Biochemist: How does a nanobody grip a surface that mixes exposed backbone, several glutamates and a few hydrophobic side chains? That is the problem at this site on the dinitrogenase iron-molybdenum cofactor biosynthesis protein from Methanohalophilus.

The target sequence: MKICITSKNNTSDSEIETRFGRTPYFIIADTENGEFEAVGNPAAGATGGAGIQAAQEVAKMKADVLITGNVGPNAYEVLSTAGIEVVTTSGVSVKEAIEQYNNGTLGKVSGPTAKAHAGMGRGQGRGGKK

The starting nanobody: DVQLQASGGGSVQAGGSLRLSCVASQNVSDLIITGWYRQVPGSQRERVALILVDVKNYAGSVEGRFTISRDNAKNSIYLQMNNLKPEDSAVYYCRATENGKYWGQGTQVTVSS

Predicted starting complex, target first:
């Protein structure tokens, strides 16, 4: 299983980056080969379409799970089409986010969590916009 | 960097048990991925068991027979191998992954019929 986490820095102690498309780093934890790596996000500096570009990078890395904060509708469509499970958290380290995922305490997302170019709502309070 | 020292290999008859140990140079609780891999000559290393933060993961061929554990007080990762079979014969490697990739030296396990 390959877990991708958006992160403000390149270590397991780094805080989760809640803005998916502009994350400085993707952190990859892979249980098949025992890898834990940080990869810079080439989309972080994009003038537009950062969410789609970031989602394409995550799909190219063949992630099974994405742990992040907020995902726009276009990025979510790319991730969903690639069969990537999206789960959300905030205010924790990468290590803590993985622990929360292992315990089943992260909010699963079945649709986008942020409006395109609009304010961010964590966890969409009323249970699924679907 | 993490230094890993693996031990506990040896020869046993089928149905026997062995316990592999791997001592790490830093707190094993701080390591994101810790585990055991094995390699038969001419094959790639394969996952035997690992711990991702706090969850254990096993290869299907060893599930129910092998148990991975971590002892934070001793900075150690263990593999308890029960009901050993000849096909479990391999060089076993411990691994730790945190902001780098660390392997212990291998320890030979030989299971005779």
């Amino acid at each position: 299983m390959k877990i991708c986490i958006t992160s403000k820095n390149n270590t397991s102690d780094s805080e989760i980056e809640t803005r998916f498309g502009r994350t400085p780093y993707f952190i990859i934890a892979d249980t098949e080969n025992g890898e834990f790596e940080a990869v810079g996000n080439p989309a972080a500096g994009a003038t537009g379409g950062a969410g789609i570009q970031a989602a394409q990078e995550v799909a190219k890395m063949k992630a099974d799970v994405l742990i992040t904060g907020n995902v726009g509708p276009n990025a979510y469509e790319v991730l969903s089409t690639a069969g990537i499970e999206v789960v959300t958290t905030s205010g924790v380290s990468v290590k803590e986010a993985i622990e929360q995922y292992n315990n089943g305490t992260l909010g699963k997302v079945s649709g986008p969590t942020a409006k395109a170019h609009a304010g961010m709502g964590r966890g969409q309070g009323r249970g699924g916009k679907k | 960097d993490v230094q890993l020292q693996a031990s506990g290999g040896g020869s046993v008859q089928a149905g026997g048990s062995l316990r592999l140990s791997c001592v790490a140079s830093q707190n094993v609780s701080d390591l994101i991925i810790t585990g055991w891999y094995r390699q038969v000559p001419g094959s790639q290393r394969e996952r035997v068991a690992l711990i991702l933060v706090d969850v254990k993961n096993y290869a299907g061929s060893v599930e129910g027979r092998f148990t991975i554990s971590r002892d934070n007080a001793k900075n150690s990762i263990y593999l308890q191998m029960n009901n050993l079979k000849p096909e479990d014969s391999a060089v076993y490697y411990c691994r730790a992954t945190e902001n780098g990739k660390y392997w212990g030296q291998g320890t030979q396990v030989t299971v005779s019929s």

Structural biologist: The structures are predictions, and every binding outcome is inferred from them without any measurement. Numbering is sequential along each chain, with no antibody scheme. Each trial is compared with the best design so far, the parent sequence.

Biochemist: What does Leu31→Phe in CDR1 do to complex formation?

Structural biologist: It is predicted to favour it, and is kept. Neither side chain touches the target steadily. Binder Glu98 gains packing against target Ser12, but the contacts offer no direct explanation.

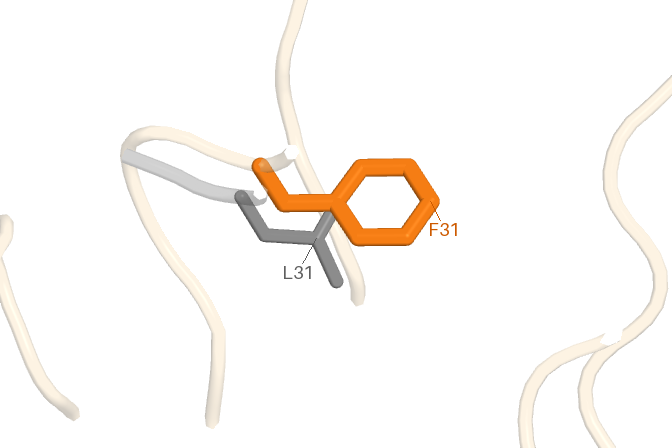
Leu31→Phe, with the old side chain gray and the new one orange; target residues, blue in close-ups, are too distant to appear here. The close-ups each come from a single predicted structure, whose polar contacts are dashed; some don't hold up in repeat predictions, and the text doesn't count them.

Biochemist: Does the Ile33→Gly variant hold on as well as the parent sequence?

Structural biologist: No, it is expected to hold less well. Ile33 rests against target Gly34 and Glu35, and with glycine no reliable binding arrangement emerges. Lost packing and a looser CDR1 could both contribute.

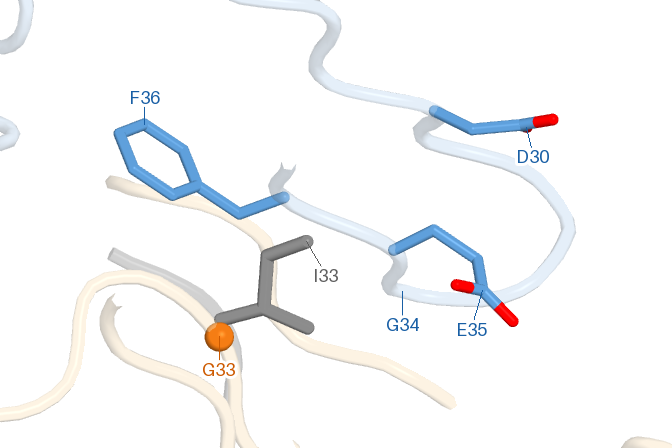
Ile33→Gly beside target Gly34, Glu35 and Phe36.

Biochemist: Should Asp54→Asn with Asn57→Tyr, both in CDR2, bind better or worse?

Structural biologist: Better, by prediction, and both are kept. Asn54 retains the hydrogen bond to target Asn102 and adds target Asn103, while Tyr57 packs against target Thr31, which asparagine only grazes. Removing a negative charge near target Glu99 may also help, though neither mutation can be credited alone.

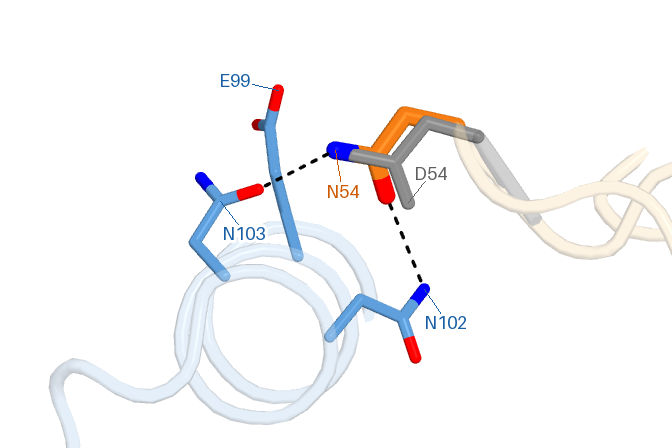
Asp54→Asn with target Glu99, Asn102 and Asn103.

Biochemist: Does Ile33→Asn with Leu52→Ser help or hurt?

Structural biologist: It hurts predicted binding badly. In the parent sequence, Ile33 covers target Gly34, and Leu52 lies against target Ala29 and Ile98. The polar pair yields no dependable complex, plausibly because it gives up hydrophobic packing.

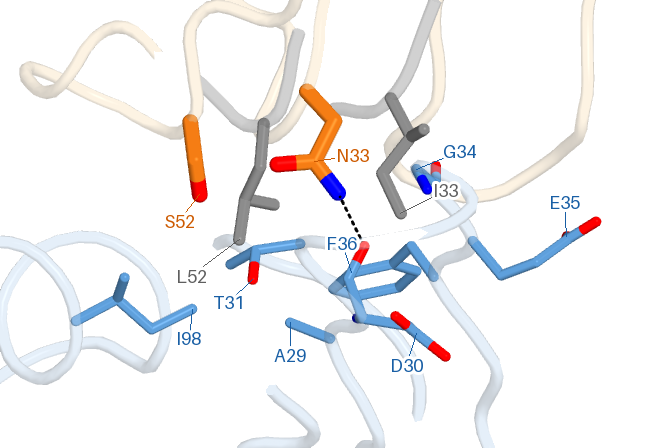
Ile33→Asn and Leu52→Ser with target Ala29, Gly34 and Ile98.

Biochemist: How would Leu52→Lys with Lys101→Arg affect complex formation?

Structural biologist: It is predicted to be strongly disfavoured, with no convincing placement of the nanobody. Arginine could in principle preserve Lys101's salt bridge to target Glu35, so I suspect the charge introduced beside hydrophobic target Ala29 and Ile98. The trial cannot separate the two.

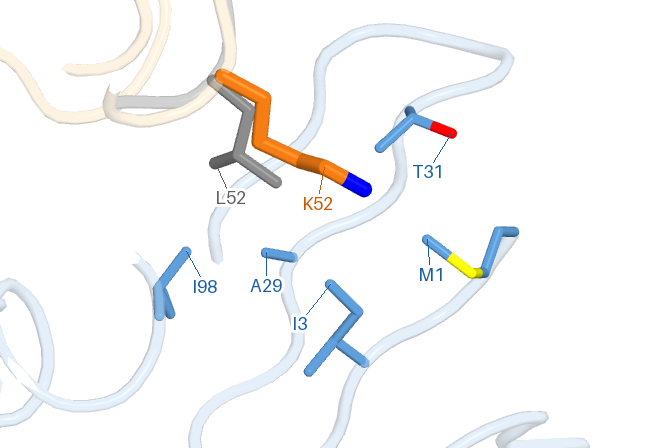
Leu52→Lys laid onto the earlier design's pose, near target Ala29, Thr31 and Ile98.

Biochemist: Does the Ile33→Tyr variant hold on as well as before?

Structural biologist: No, its predicted hold is far weaker. The packing against target Gly34 gives way to an uncertain docking. Since glycine also fares poorly, this spot seems to suit a medium-sized aliphatic side chain.

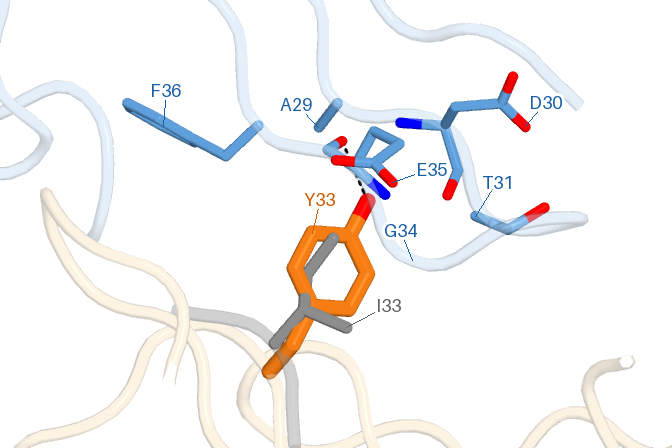
Ile33→Tyr with target Thr31, Gly34 and Phe36.

Biochemist: Should Ile32→Val with Glu98→Asp bind better or worse?

Structural biologist: It is expected to bind better, so both carry forward. Val32 keeps target Phe36 but gives up target Ser12 and Lys95. Asp98 still hydrogen bonds to target Ser12, though no longer to its backbone, and binder Leu52 regains target Thr31. Both shorter residues make fewer contacts, so the gain is not readily explained.

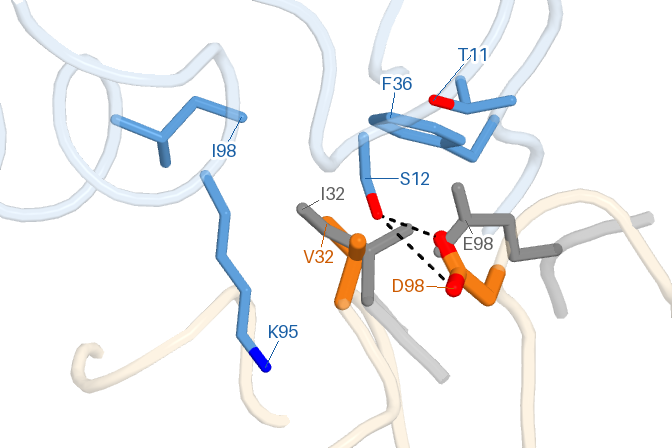
Ile32→Val and Glu98→Asp with target Ser12, Phe36 and Lys95.

Biochemist: Does Tyr57→Lys with Thr97→Ile help or hurt?

Structural biologist: It hurts, in the prediction. Ile97 packs better against target Phe36, but Lys57 keeps only target Thr31, losing target Met1. Binder Arg95 also loses its hydrogen bond to target Gly34 and salt bridge to target Glu35, which may outweigh that packing.

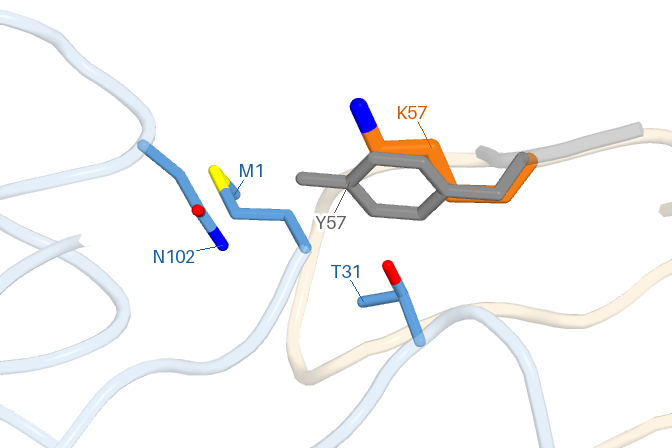
Tyr57→Lys with target Met1, Thr31 and Asn102.

Biochemist: What do Ser29→Gly and Arg95→Tyr together do to complex formation?

Structural biologist: They are predicted to leave it about the same, so the parent sequence stays. Gly29 keeps the backbone hydrogen bond to target Lys95, which needs no binder side chain. Tyr95 loses the bonds to target Asn33 and Glu35, but still hydrogen bonds to target Gly34 and packs against it, perhaps compensating.

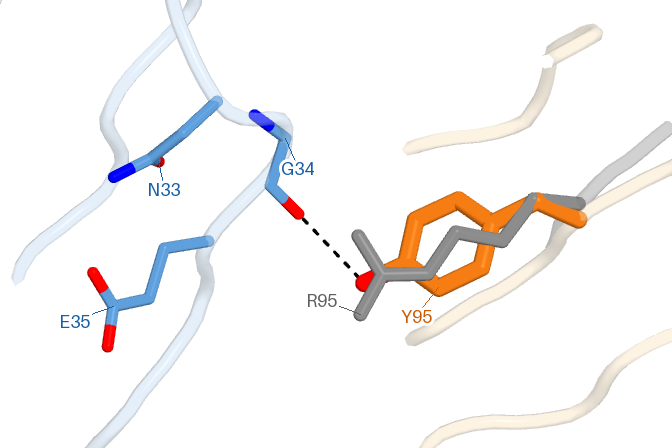
Arg95→Tyr with target Asn33, Gly34 and Glu35.

Biochemist: With Leu52→Phe and Val53→Leu, does the nanobody hold on as well?

Structural biologist: No, far less well, as modelled. The larger residues reach further, Phe52 to target Ile3 and Ala29, and Leu53 to target Lys95. Yet backbone hydrogen bonds from binder position 52 to target Asn102 and binder Ser29 to target Lys95 disappear. Extra bulk may unseat the nanobody.

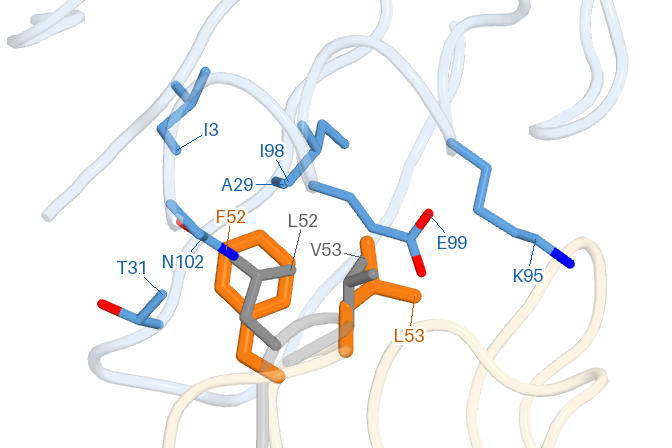
Leu52→Phe and Val53→Leu with target Ile3, Ala29, Lys95, Ile98 and Asn102.

Biochemist: Should Val55→Lys bind better or worse?

Structural biologist: Better, by prediction, and it is kept. Both residues lean on target Asn102, and binder Leu52 loses touch with target Thr31, so the contacts do not explain it. A positive charge may suit this acidic surface, although Lys55 shows no salt bridge.

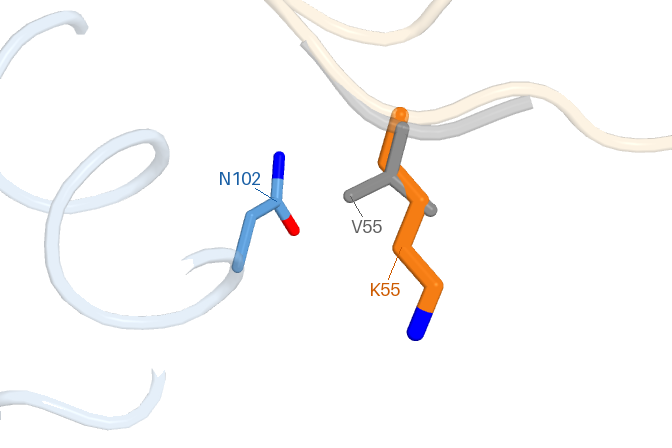
Val55→Lys beside target Asn102.

Biochemist: Does Asn99→Asp in CDR3 help or hurt?

Structural biologist: Neither, in the prediction, so Asn99 stays. Both residues touch target Thr11 and hydrogen bond to the backbone of target Ser12, suggesting that shape matters more than charge here.

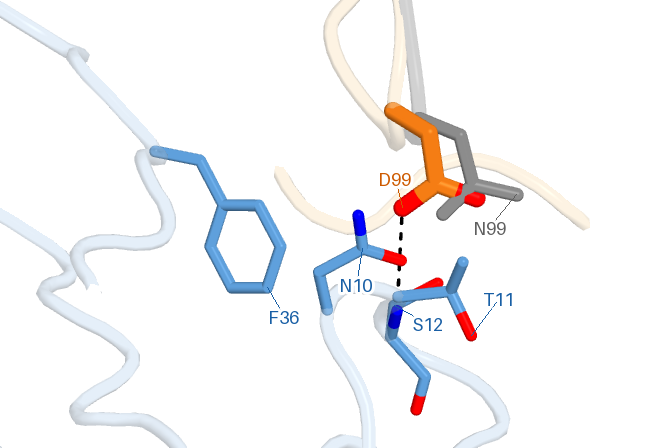
Asn99→Asp with target Thr11 and Ser12.

Biochemist: How would Val53→His affect complex formation?

Structural biologist: It is predicted to be strongly disfavoured. Valine nestles against Lys95, Ile98 and Glu99 on the target helix. Histidine touches only target Lys95, and binder Ser29 loses its hydrogen bond to that residue. The polar ring probably fits this spot poorly.

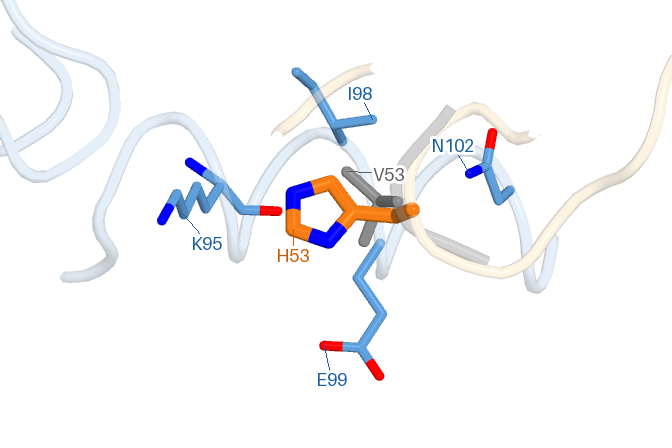
Val53→His with target Lys95, Ile98 and Glu99.

Biochemist: Does the Asn54→His variant hold on as well as the parent sequence?

Structural biologist: No, its computed hold is much weaker. Histidine packs against and hydrogen bonds to target Glu99, but abandons target Asn102 and Asn103. The small amide appears better shaped to bridge those two.

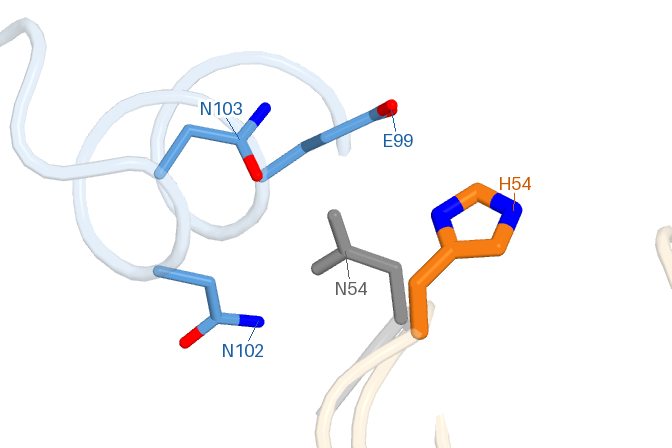
Asn54→His with target Glu99, Asn102 and Asn103.

Biochemist: Should Ile33→Gln with Tyr57→His bind better or worse?

Structural biologist: Far worse, by prediction. Both keep their packing partners, target Gly34 and Thr31 respectively, and Gln33 even adds a hydrogen bond to that glycine's backbone. The contacts leave this unexplained, though burying more polar groups may be costly.

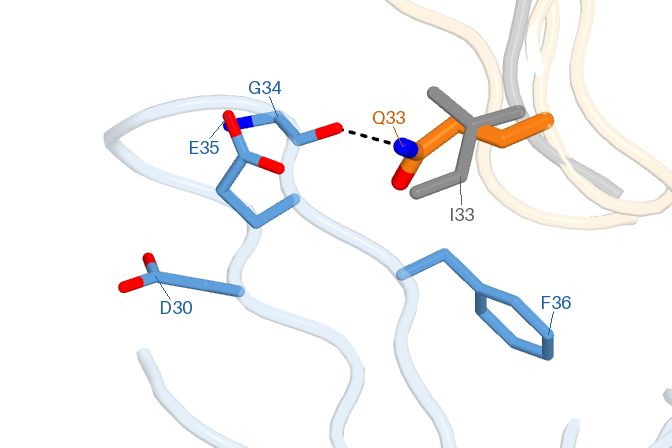
Ile33→Gln with target Gly34, Glu35 and Phe36.

Biochemist: Does Leu50→Arg help or hurt?

Structural biologist: It greatly hurts predicted binding. Arg50 keeps the packing against target Thr31 and hydrogen bonds to its backbone, but binder Arg47 loses its own bond there. The arginines may compete, adding a charge for no net bonding gain.

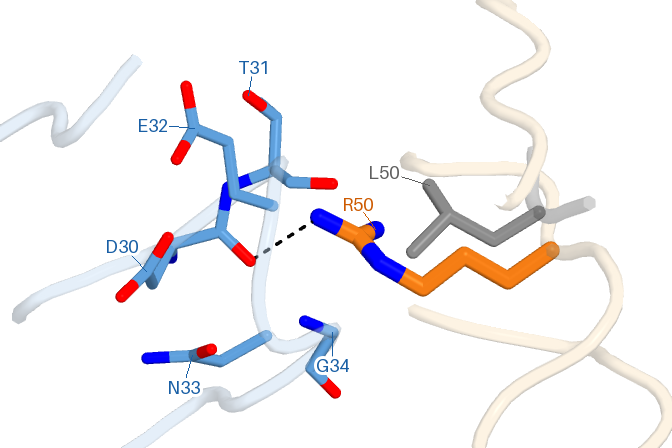
Leu50→Arg with target Thr31, Glu32 and Asn33.

Biochemist: Which design comes out best, and what does this target want?

Structural biologist: The best design is: DVQLQASGGGSVQAGGSLRLSCVASQNVSDFVITGWYRQVPGSQRERVALILVNKKYYAGSVEGRFTISRDNAKNSIYLQMNNLKPEDSAVYYCRATDNGKYWGQGTQVTVSS

It carries Leu31→Phe, Ile32→Val, Asp54→Asn, Val55→Lys, Asn57→Tyr and Glu98→Asp, and is predicted to bind far better than the start, with a confidently modelled interface.

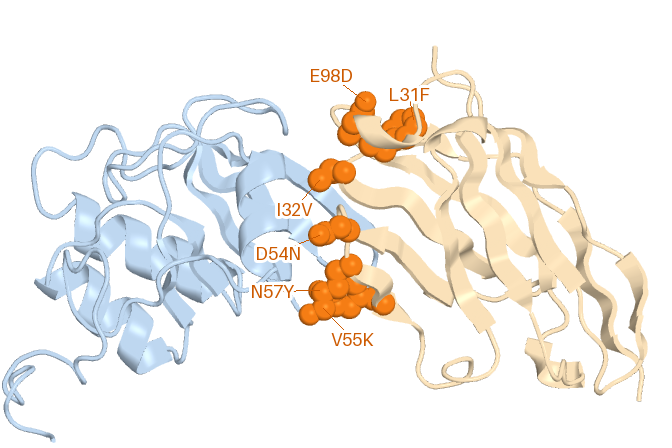
The final complex, with the target pale blue, the binder pale orange and the changed side chains as orange spheres.

Structural biologist: The predictions favour a closely fitted aliphatic centre: binder Val32 on target Phe36, Ile33 on target Gly34, Leu50 on target Thr31, and Leu52 and Val53 on target Ile98. Beside it, they favour a small neutral amide at binder position 54 for target Asn102 and Asn103, lysine at 55 and tyrosine at 57. Binder Arg47, Arg95 and Lys101 meet the target's Glu32, Glu35 and Glu37, although Arg95's salt bridge appears replaceable.

They argue against glycine or a large ring at binder position 33, arginine at 50, histidine at 53 or 54 and, from paired mutations only, polarity or bulk at 52. Extra contacts alone do not promise better predicted binding, especially where existing hydrogen bonds are displaced.